# A nanobody against a bacterial LACTB2 winged helix domain-containing protein

The starting design was a nanobody that sat against helices and a loop of its target, a bacterial LACTB2 winged helix domain-containing protein. All structures and binding outcomes here were computed, and none was measured experimentally.

Target sequence: MVPSGHGEPIVDHVALIDDRIAKHERRKEKIYKLIAEQPRSGFELAQAIWGNVAVTQAFLTLSEVIGHADLLVNEGRVREAKDGEVVRYEATA

Starting nanobody, numbered sequentially along its chain: EVQLVESGGGLVQAGGSLRLSCVASGISVATNTIAWYRQPPGNERDWVATIEVRGISYADSVKGRFTVSRDNAKNTLYLQMNSLEPEDTATYYCWDLDDWIWGQGTLVTVSS

The two are predicted to dock like this:
Amino acid sequence: MVPSGHGEPIVDHVALIDDRIAKHERRKEKIYKLIAEQPRSGFELAQAIWGNVAVTQAFLTLSEVIGHADLLVNEGRVREAKDGEVVRYEATA
Amino acid sequence: EVQLVESGGGLVQAGGSLRLSCVASGISVATNTIAWYRQPPGNERDWVATIEVRGISYADSVKGRFTVSRDNAKNTLYLQMNSLEPEDTATYYCWDLDDWIWGQGTLVTVSS
């Protein structure tokens, strides 16, 4: 790897922050689309995204999902619904 | 649309080498964190290696034998696999941690 352009100071910081925000927004929208297809629990969301890796790395995958889903709840786009002992996210619209 | 497409799998004898490619579109391999996973027949997907802006990390089982590299101009990641063992037989996948996209996989079979 050629180091040219690597680690540019102030411009790199702003570009990296903007890129991270955009990626976070795309992940949040992917979570919303899955919830809009059908109500899903956090674990069901993790399985839909990671497949069987969600089983072997449940803490990490579940934490990622819940973080994004909670933002959607705060925005009023989804709500939590209890179905017996399981909590599922569902779209408000 | 974000896509990852793996290629380069095949049948190889133990001790041999193989290079896999992961061609990305809709994202940049230069800035995204991307990992290689593998799924042995009848087993779960196992982590192999991760490449991110700051560096590369490998699972203990492949250190010294496998090397990840990227070609930013072709928006492609490579997995160079040397000293292959029958235990390396698996379908190999790219995973984009930033956009949560799996490739469809490429099968590597290592015969004894």

In the binder's CDR3 loop, Trp100 lay among target Arg27, Lys30, Ile31, Ile49, Trp50, Glu64 and His68, while Asp98 and Asp99 paired with target Lys23 and Arg26. Framework residues Tyr37, Glu44 and Trp102 covered the target loop at Asn52 and Val53. Each trial made replacements in the best binder so far, called the parent.

## CDR1, CDR3 and the basic helix

The first trial put threonine in place of Ile27, which had no stable contact, and asparagine in place of Asp99, the partner of target Arg26. The modelled interface was plausibly less stable. Asn99 hydrogen-bonded to that arginine, Thr27 grazed target Lys23, and binder Asp98 lost its salt bridge. Weaker charge pairing may have been the cost in this setting.

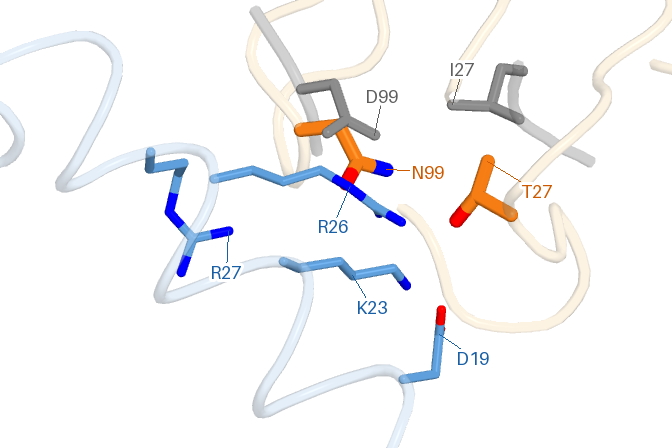
Asparagine at 99 and threonine at 27, with old side chains gray, new ones orange, and target Asp19, Lys23, Arg26 and Arg27 blue. Throughout, dashed lines are the polar contacts of just the one model drawn; only those that persist from model to model count as bonds in the text.

Next came proline in place of Asn32, valine in place of Leu97 and tryptophan in place of Asp98. Leu97 had no regular partner, but Asn32 and Asp98 both engaged target Lys23. Introducing these replacements was predicted to lower binding. The variant could not be placed reliably, so the loss of polar partners for the lysine remained only a possible cause.

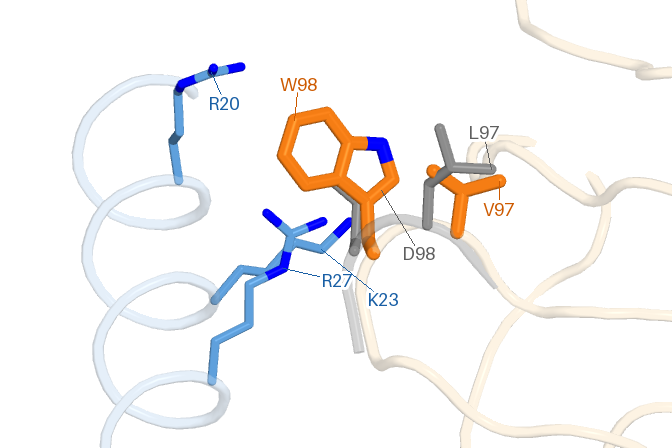
Tryptophan at 98 and valine at 97, with target Arg20, Lys23 and Arg27.

The third trial combined threonine in place of Ser28, which made no lasting contact, with aspartate in place of Asn32, which hydrogen-bonded to target Lys23. Predicted affinity stood about level with the parent's. The lysine gained a backbone hydrogen bond with Thr28 and a salt bridge with Asp32 but parted from binder Asp98, suggesting an even exchange.

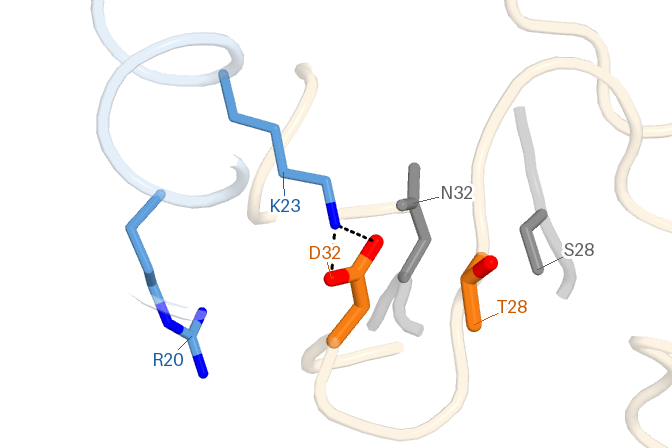
Aspartate at 32 and threonine at 28, with target Arg20 and Lys23.

Aspartate in place of Asn32 was then joined by methionine in place of Ile34 and glutamate in place of Arg54, two positions off the interface. The binder's computed hold was essentially unchanged. Asp32 again took over the salt bridge to target Lys23 from Asp98, probably for little net gain, while Met34 and Glu54 found no partners.

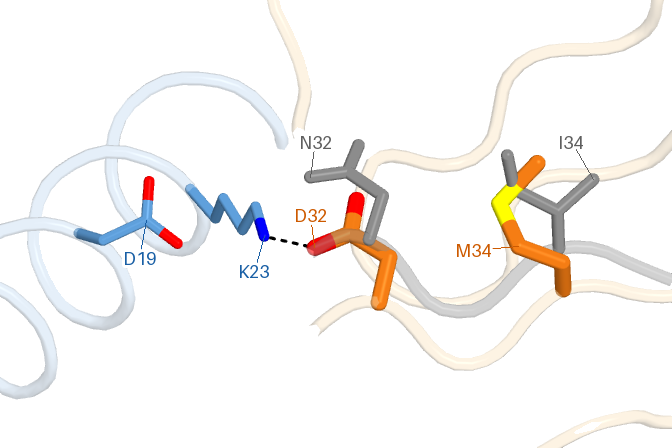
Aspartate at 32 and methionine at 34, with target Asp19 and Lys23.

## The CDR3 tip and its pocket

The fifth trial placed isoleucine at the unengaged Leu97, lysine in place of Asp98, which paired with target Lys23, and tyrosine in place of the pocket-filling Trp100. For this variant, predicted binding deteriorated sharply. No dependable arrangement emerged. A positive charge beside the basic helix and a smaller ring in the pocket could both have contributed.

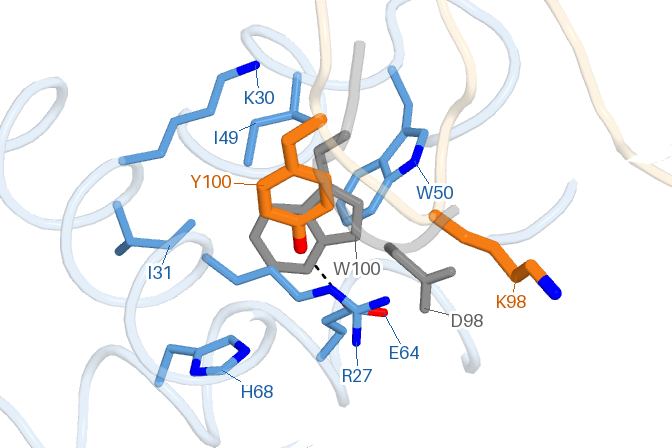
Tyrosine at 100 and lysine at 98, with target residues including Arg27, Ile31, Ile49 and Trp50.

Tyrosines were then tried in place of Asp98 and Asp99, the partners of target Lys23 and Arg26. The computed interface was plausibly far less stable. Its geometry was uncertain although Trp100 remained, which suggested that the tryptophan could not compensate for two bulky, neutral rings replacing small acids.

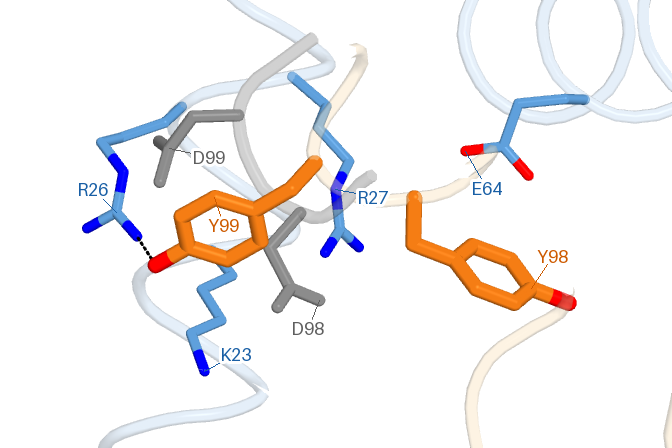
Tyrosines at 98 and 99, with target Lys23, Arg26, Arg27 and Glu64.

The seventh trial put leucine in place of Asp98, beside target Lys23, and arginine in place of Trp100 in the pocket. Introducing the pair was expected to lower binding greatly. No trustworthy contacts could be read, but leucine cannot form a salt bridge, and arginine seemed ill suited to a partly hydrophobic site bordered by target Arg27 and Lys30.

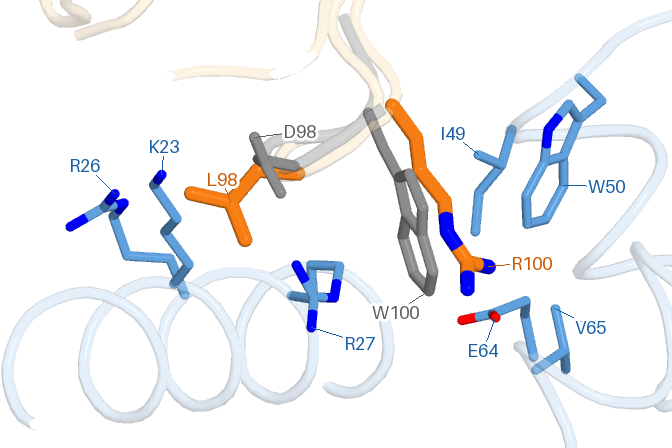
Arginine at 100 and leucine at 98, laid onto the parent's pose, with target residues including Lys23, Arg27, Trp50 and Glu64.

The eighth tested glutamates in place of the salt-bridging Asp98 and Asp99, with isoleucine in place of Trp100 in the pocket. Predicted affinity stood far below the parent's, and the binder's position was unresolved. Since charge was conserved, the longer acids or the missing indole ring presumably mattered. The starting design remained the parent.

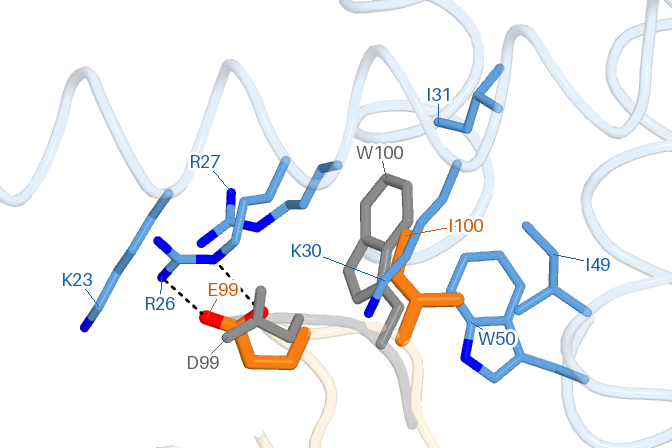
Isoleucine at 100 and glutamate at 99, with target residues including Arg26, Ile31, Ile49 and Trp50.

## Around target Lys23, Arg26 and Glu64

The ninth trial brought together threonines in place of Ile27 and Ser28, neither in steady contact, and aspartate in place of Asn32, the hydrogen-bond partner of target Lys23. The modelled hold tightened, and this variant became the parent. Thr27 hydrogen-bonded to target Arg26, Thr28 made a backbone hydrogen bond to target Lys23, and Asp32 formed salt bridges with target Arg20 and Lys23 despite the target's nearby Asp19. Binder Val2 also settled against target Arg26. Only Thr27 distinguished this design from the third trial's, so a small polar residue there apparently helped in the company of the other two replacements.

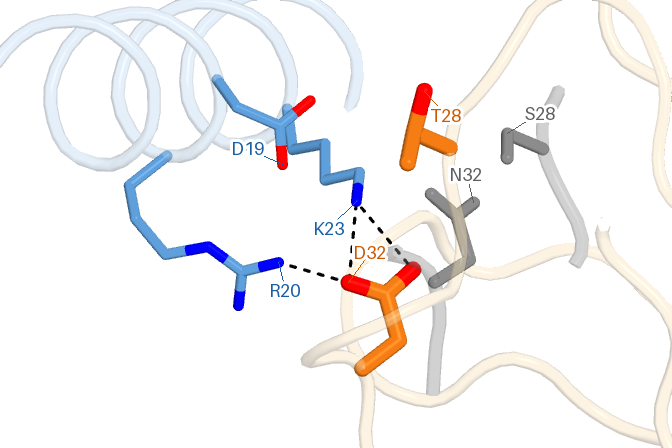
Aspartate at 32 and threonine at 28, with target Asp19, Arg20 and Lys23.

The tenth put arginine in place of Leu97, which now brushed target Trp50, and asparagine in place of Asp99, which contacted target Lys23, Arg26 and Lys30. For this variant, predicted binding improved, and both replacements were carried forward. Arg97 formed a salt bridge with target Glu64, Asn99 hydrogen-bonded to target Arg26, and framework Arg45 bonded backbone to backbone with target Asn52. Because Asn99 had also appeared in the unfavorable first trial, the new salt bridge seemed the likelier cause, although neither replacement was tested alone.

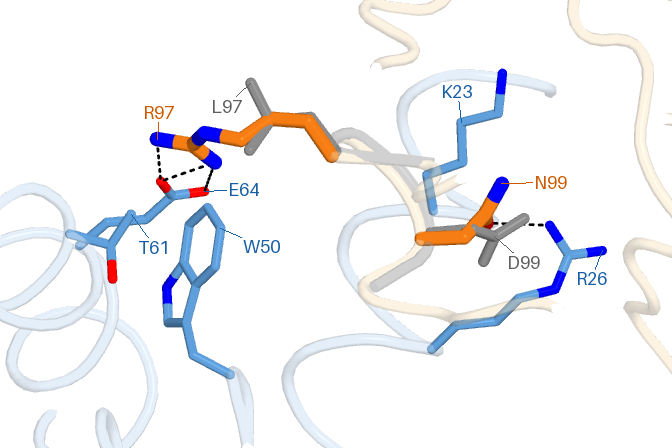
Asparagine at 99 and arginine at 97, with target Lys23, Arg26, Trp50, Thr61 and Glu64.

## The pocket wall and the neighboring loops

Isoleucine then went in place of Thr27, by now only skimming target Lys23 and Arg26, and phenylalanine in place of Trp100, whose contacts included target Val65 and His68. The modelled interface was plausibly much less stable. Phe100 stayed in the pocket but reached neither of the latter residues, Ile27 was disengaged, and binder Val2 and Thr28 lost their contacts with the basic helix. Both the smaller ring and a loosened CDR1 may have contributed.

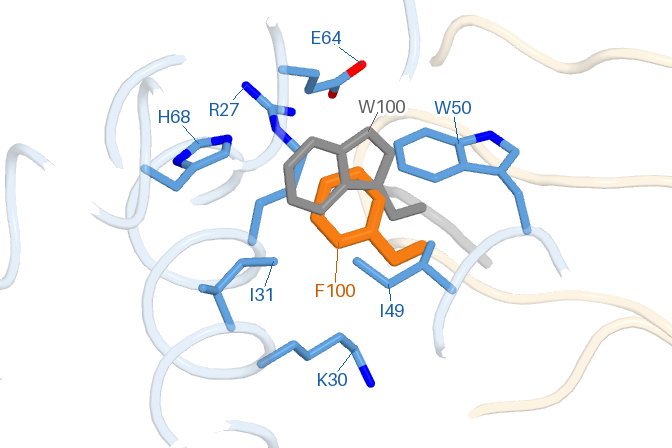
Phenylalanine at 100, with target residues including Ile31, Ile49, Glu64 and His68.

In the binder's CDR2, arginine went in place of Glu52 and isoleucine in place of Val53, neither of which consistently met the target. Introducing them was predicted to leave binding about intact. The new side chains made no lasting contact either, which probably explained why even a charge reversal was tolerated. The parent was kept.

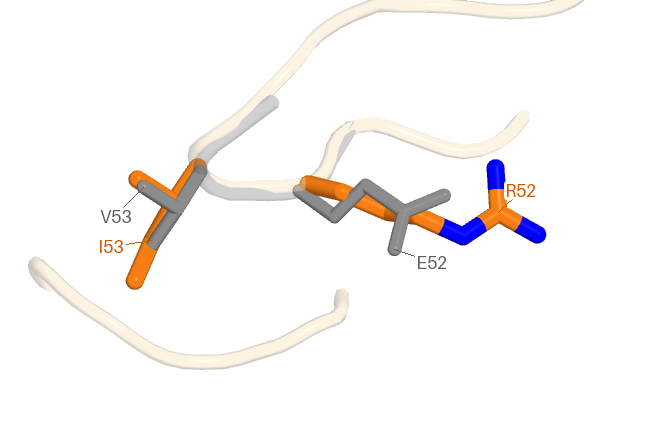
Arginine at 52 and isoleucine at 53 of the binder, with no target residue near enough to draw.

## The polar edge at target Lys23

The thirteenth trial put tyrosine in place of Thr27, glutamine in place of Asp32 and aspartate in place of Asn99. Asp32 had formed a salt bridge with target Lys23, and the other two had met target Lys23 and Arg26, Thr27 only lightly. Computed affinity stood below the parent's. Asp99 regained its salt bridge to the arginine, but Tyr27 had no partner, Gln32 made only glancing contact and Thr28 lost its backbone bond. The CDR1 losses seemingly outweighed the gain.

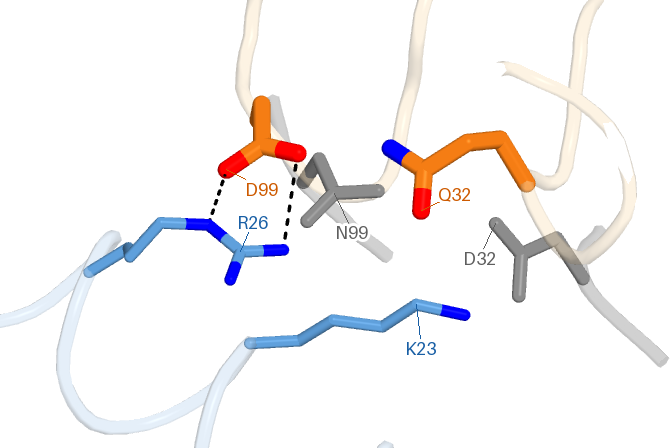
Aspartate at 99 and glutamine at 32, with target Lys23 and Arg26.

Next, isoleucine in place of the lightly engaged Thr27 accompanied glutamine in place of the salt-bridging Asp32. The predicted hold loosened markedly. Gln32 offered target Lys23 a neutral hydrogen bond, Ile27 made no stable contact, and binder Val2 and Thr28 again lost their contacts with the helix. This suggested that the contacts in and around CDR1 depended on one another.

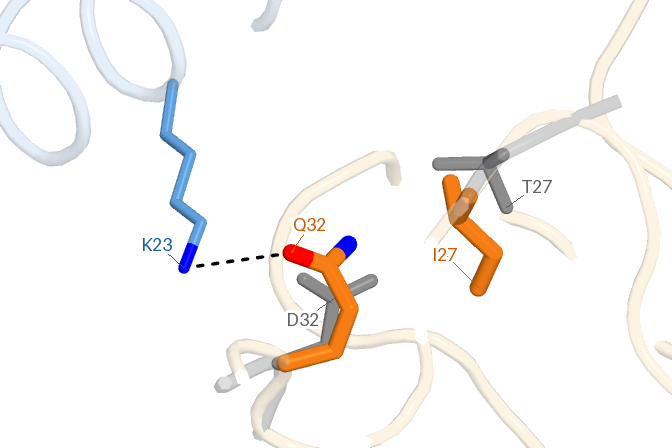
Glutamine at 32 and isoleucine at 27, with target Lys23 and the parent laid onto the new pose.

The fifteenth trial put asparagine in place of Asp32, paired with target Lys23, and arginine in place of Asn99, hydrogen-bonded to target Arg26. For this variant, modelled binding deteriorated severely. Asn32 kept only a hydrogen bond to the lysine, and Arg99 lay against the like charge of target Arg26. Removing an acid while adding a base probably suited this positive surface poorly.

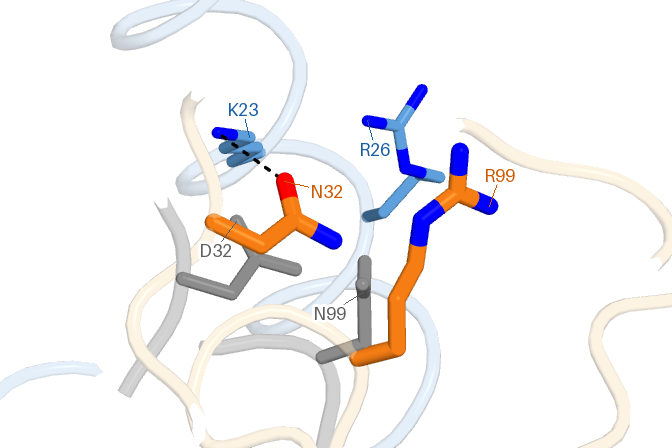
Arginine at 99 and asparagine at 32, with target Lys23 and Arg26.

## The CDR3 base near target Trp50 and Glu64

Valine was tried in place of Thr27, at the fringe of the basic helix, with tyrosine in place of Arg97, the partner of target Glu64. The predicted interface was plausibly far less stable. Val27 kept threonine's faint contacts, whereas Tyr97 merely brushed target Arg27 and Trp50. The lost salt bridge was a likely cause, though the missing hydroxyl at 27 could have shared in it.

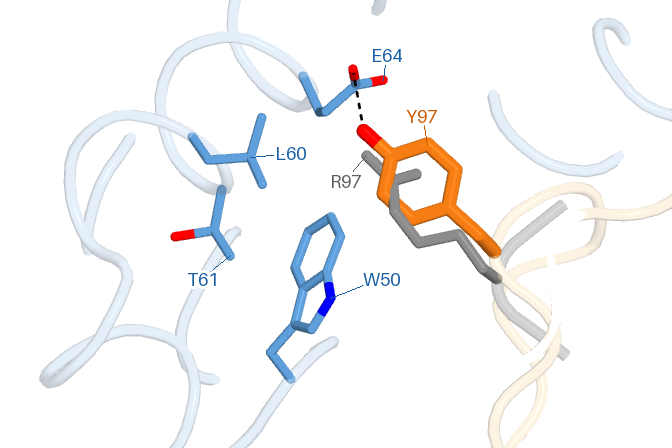
Tyrosine at 97, with target Trp50, Leu60, Thr61 and Glu64.

The seventeenth trial put phenylalanine in place of Trp95, which rested on target Ile49 and Trp50, and lysine in place of the salt-bridging Arg97. Introducing them was predicted to lower binding. Phe95 retained only target Trp50, and Lys97 grazed target Arg27 without pairing with target Glu64. Positive charge alone appeared insufficient for that pairing, although the effect could not be separated from that of the smaller ring.

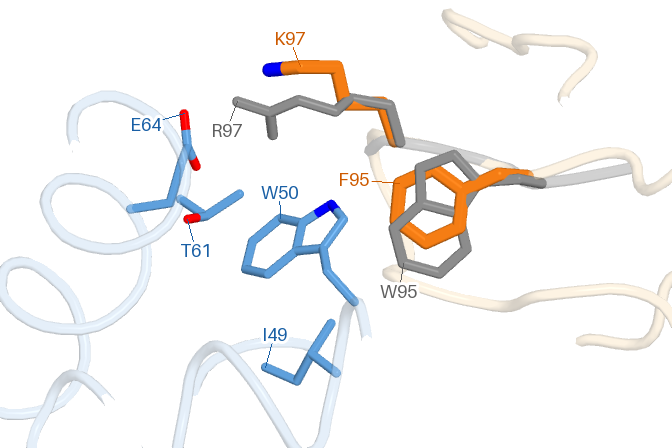
Phenylalanine at 95 and lysine at 97, with target Ile49, Trp50, Thr61 and Glu64.

## The interface as a whole

The best design was that of the tenth trial, carrying Thr27, Thr28, Asp32, Arg97 and Asn99. Its predicted binding was far better than the starting design's, and its interface was modelled with moderate confidence.

Final nanobody: EVQLVESGGGLVQAGGSLRLSCVASGTTVATDTIAWYRQPPGNERDWVATIEVRGISYADSVKGRFTVSRDNAKNTLYLQMNSLEPEDTATYYCWDRDNWIWGQGTLVTVSS

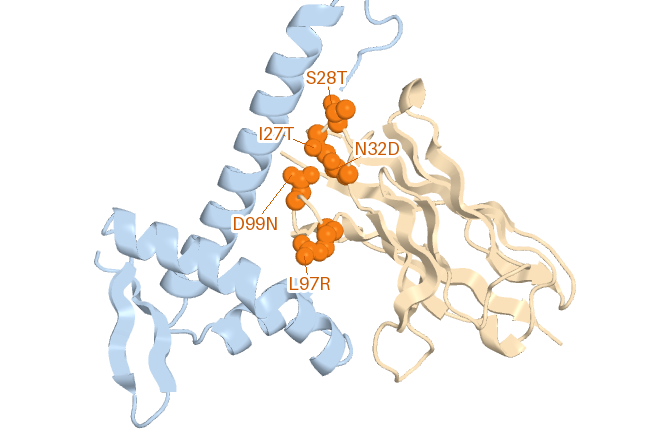
The whole final complex, with the target pale blue, the binder pale orange and side chains that differ from the start as orange spheres.

The predictions favored a binder with a large aromatic anchor and polar partners around it. Tryptophan at 100 filled the pocket lined by target Ile31, Ile49, Val65 and His68, while arginine at 97 reached target Glu64. Binder Trp95, Tyr37 and Trp102 gathered around target Trp50, and framework Glu44 and Arg45 covered the adjoining loop, although the framework was never varied. Along the target's basic helix, the preferred combination was small and polar or acidic: threonines at 27 and 28, aspartates at 32 and 98, and asparagine at 99, where aspartate also made suitable contacts.

The predictions disfavored designs that replaced Trp100, Asp98 or Arg97, put positive charge at 98 or 99, or exchanged the polar Thr27 or charged Asp32 for more hydrophobic or neutral residues. The CDR2 positions tried made little difference. Because replacements always came in groups, these preferences applied more securely to the combinations than to any single residue.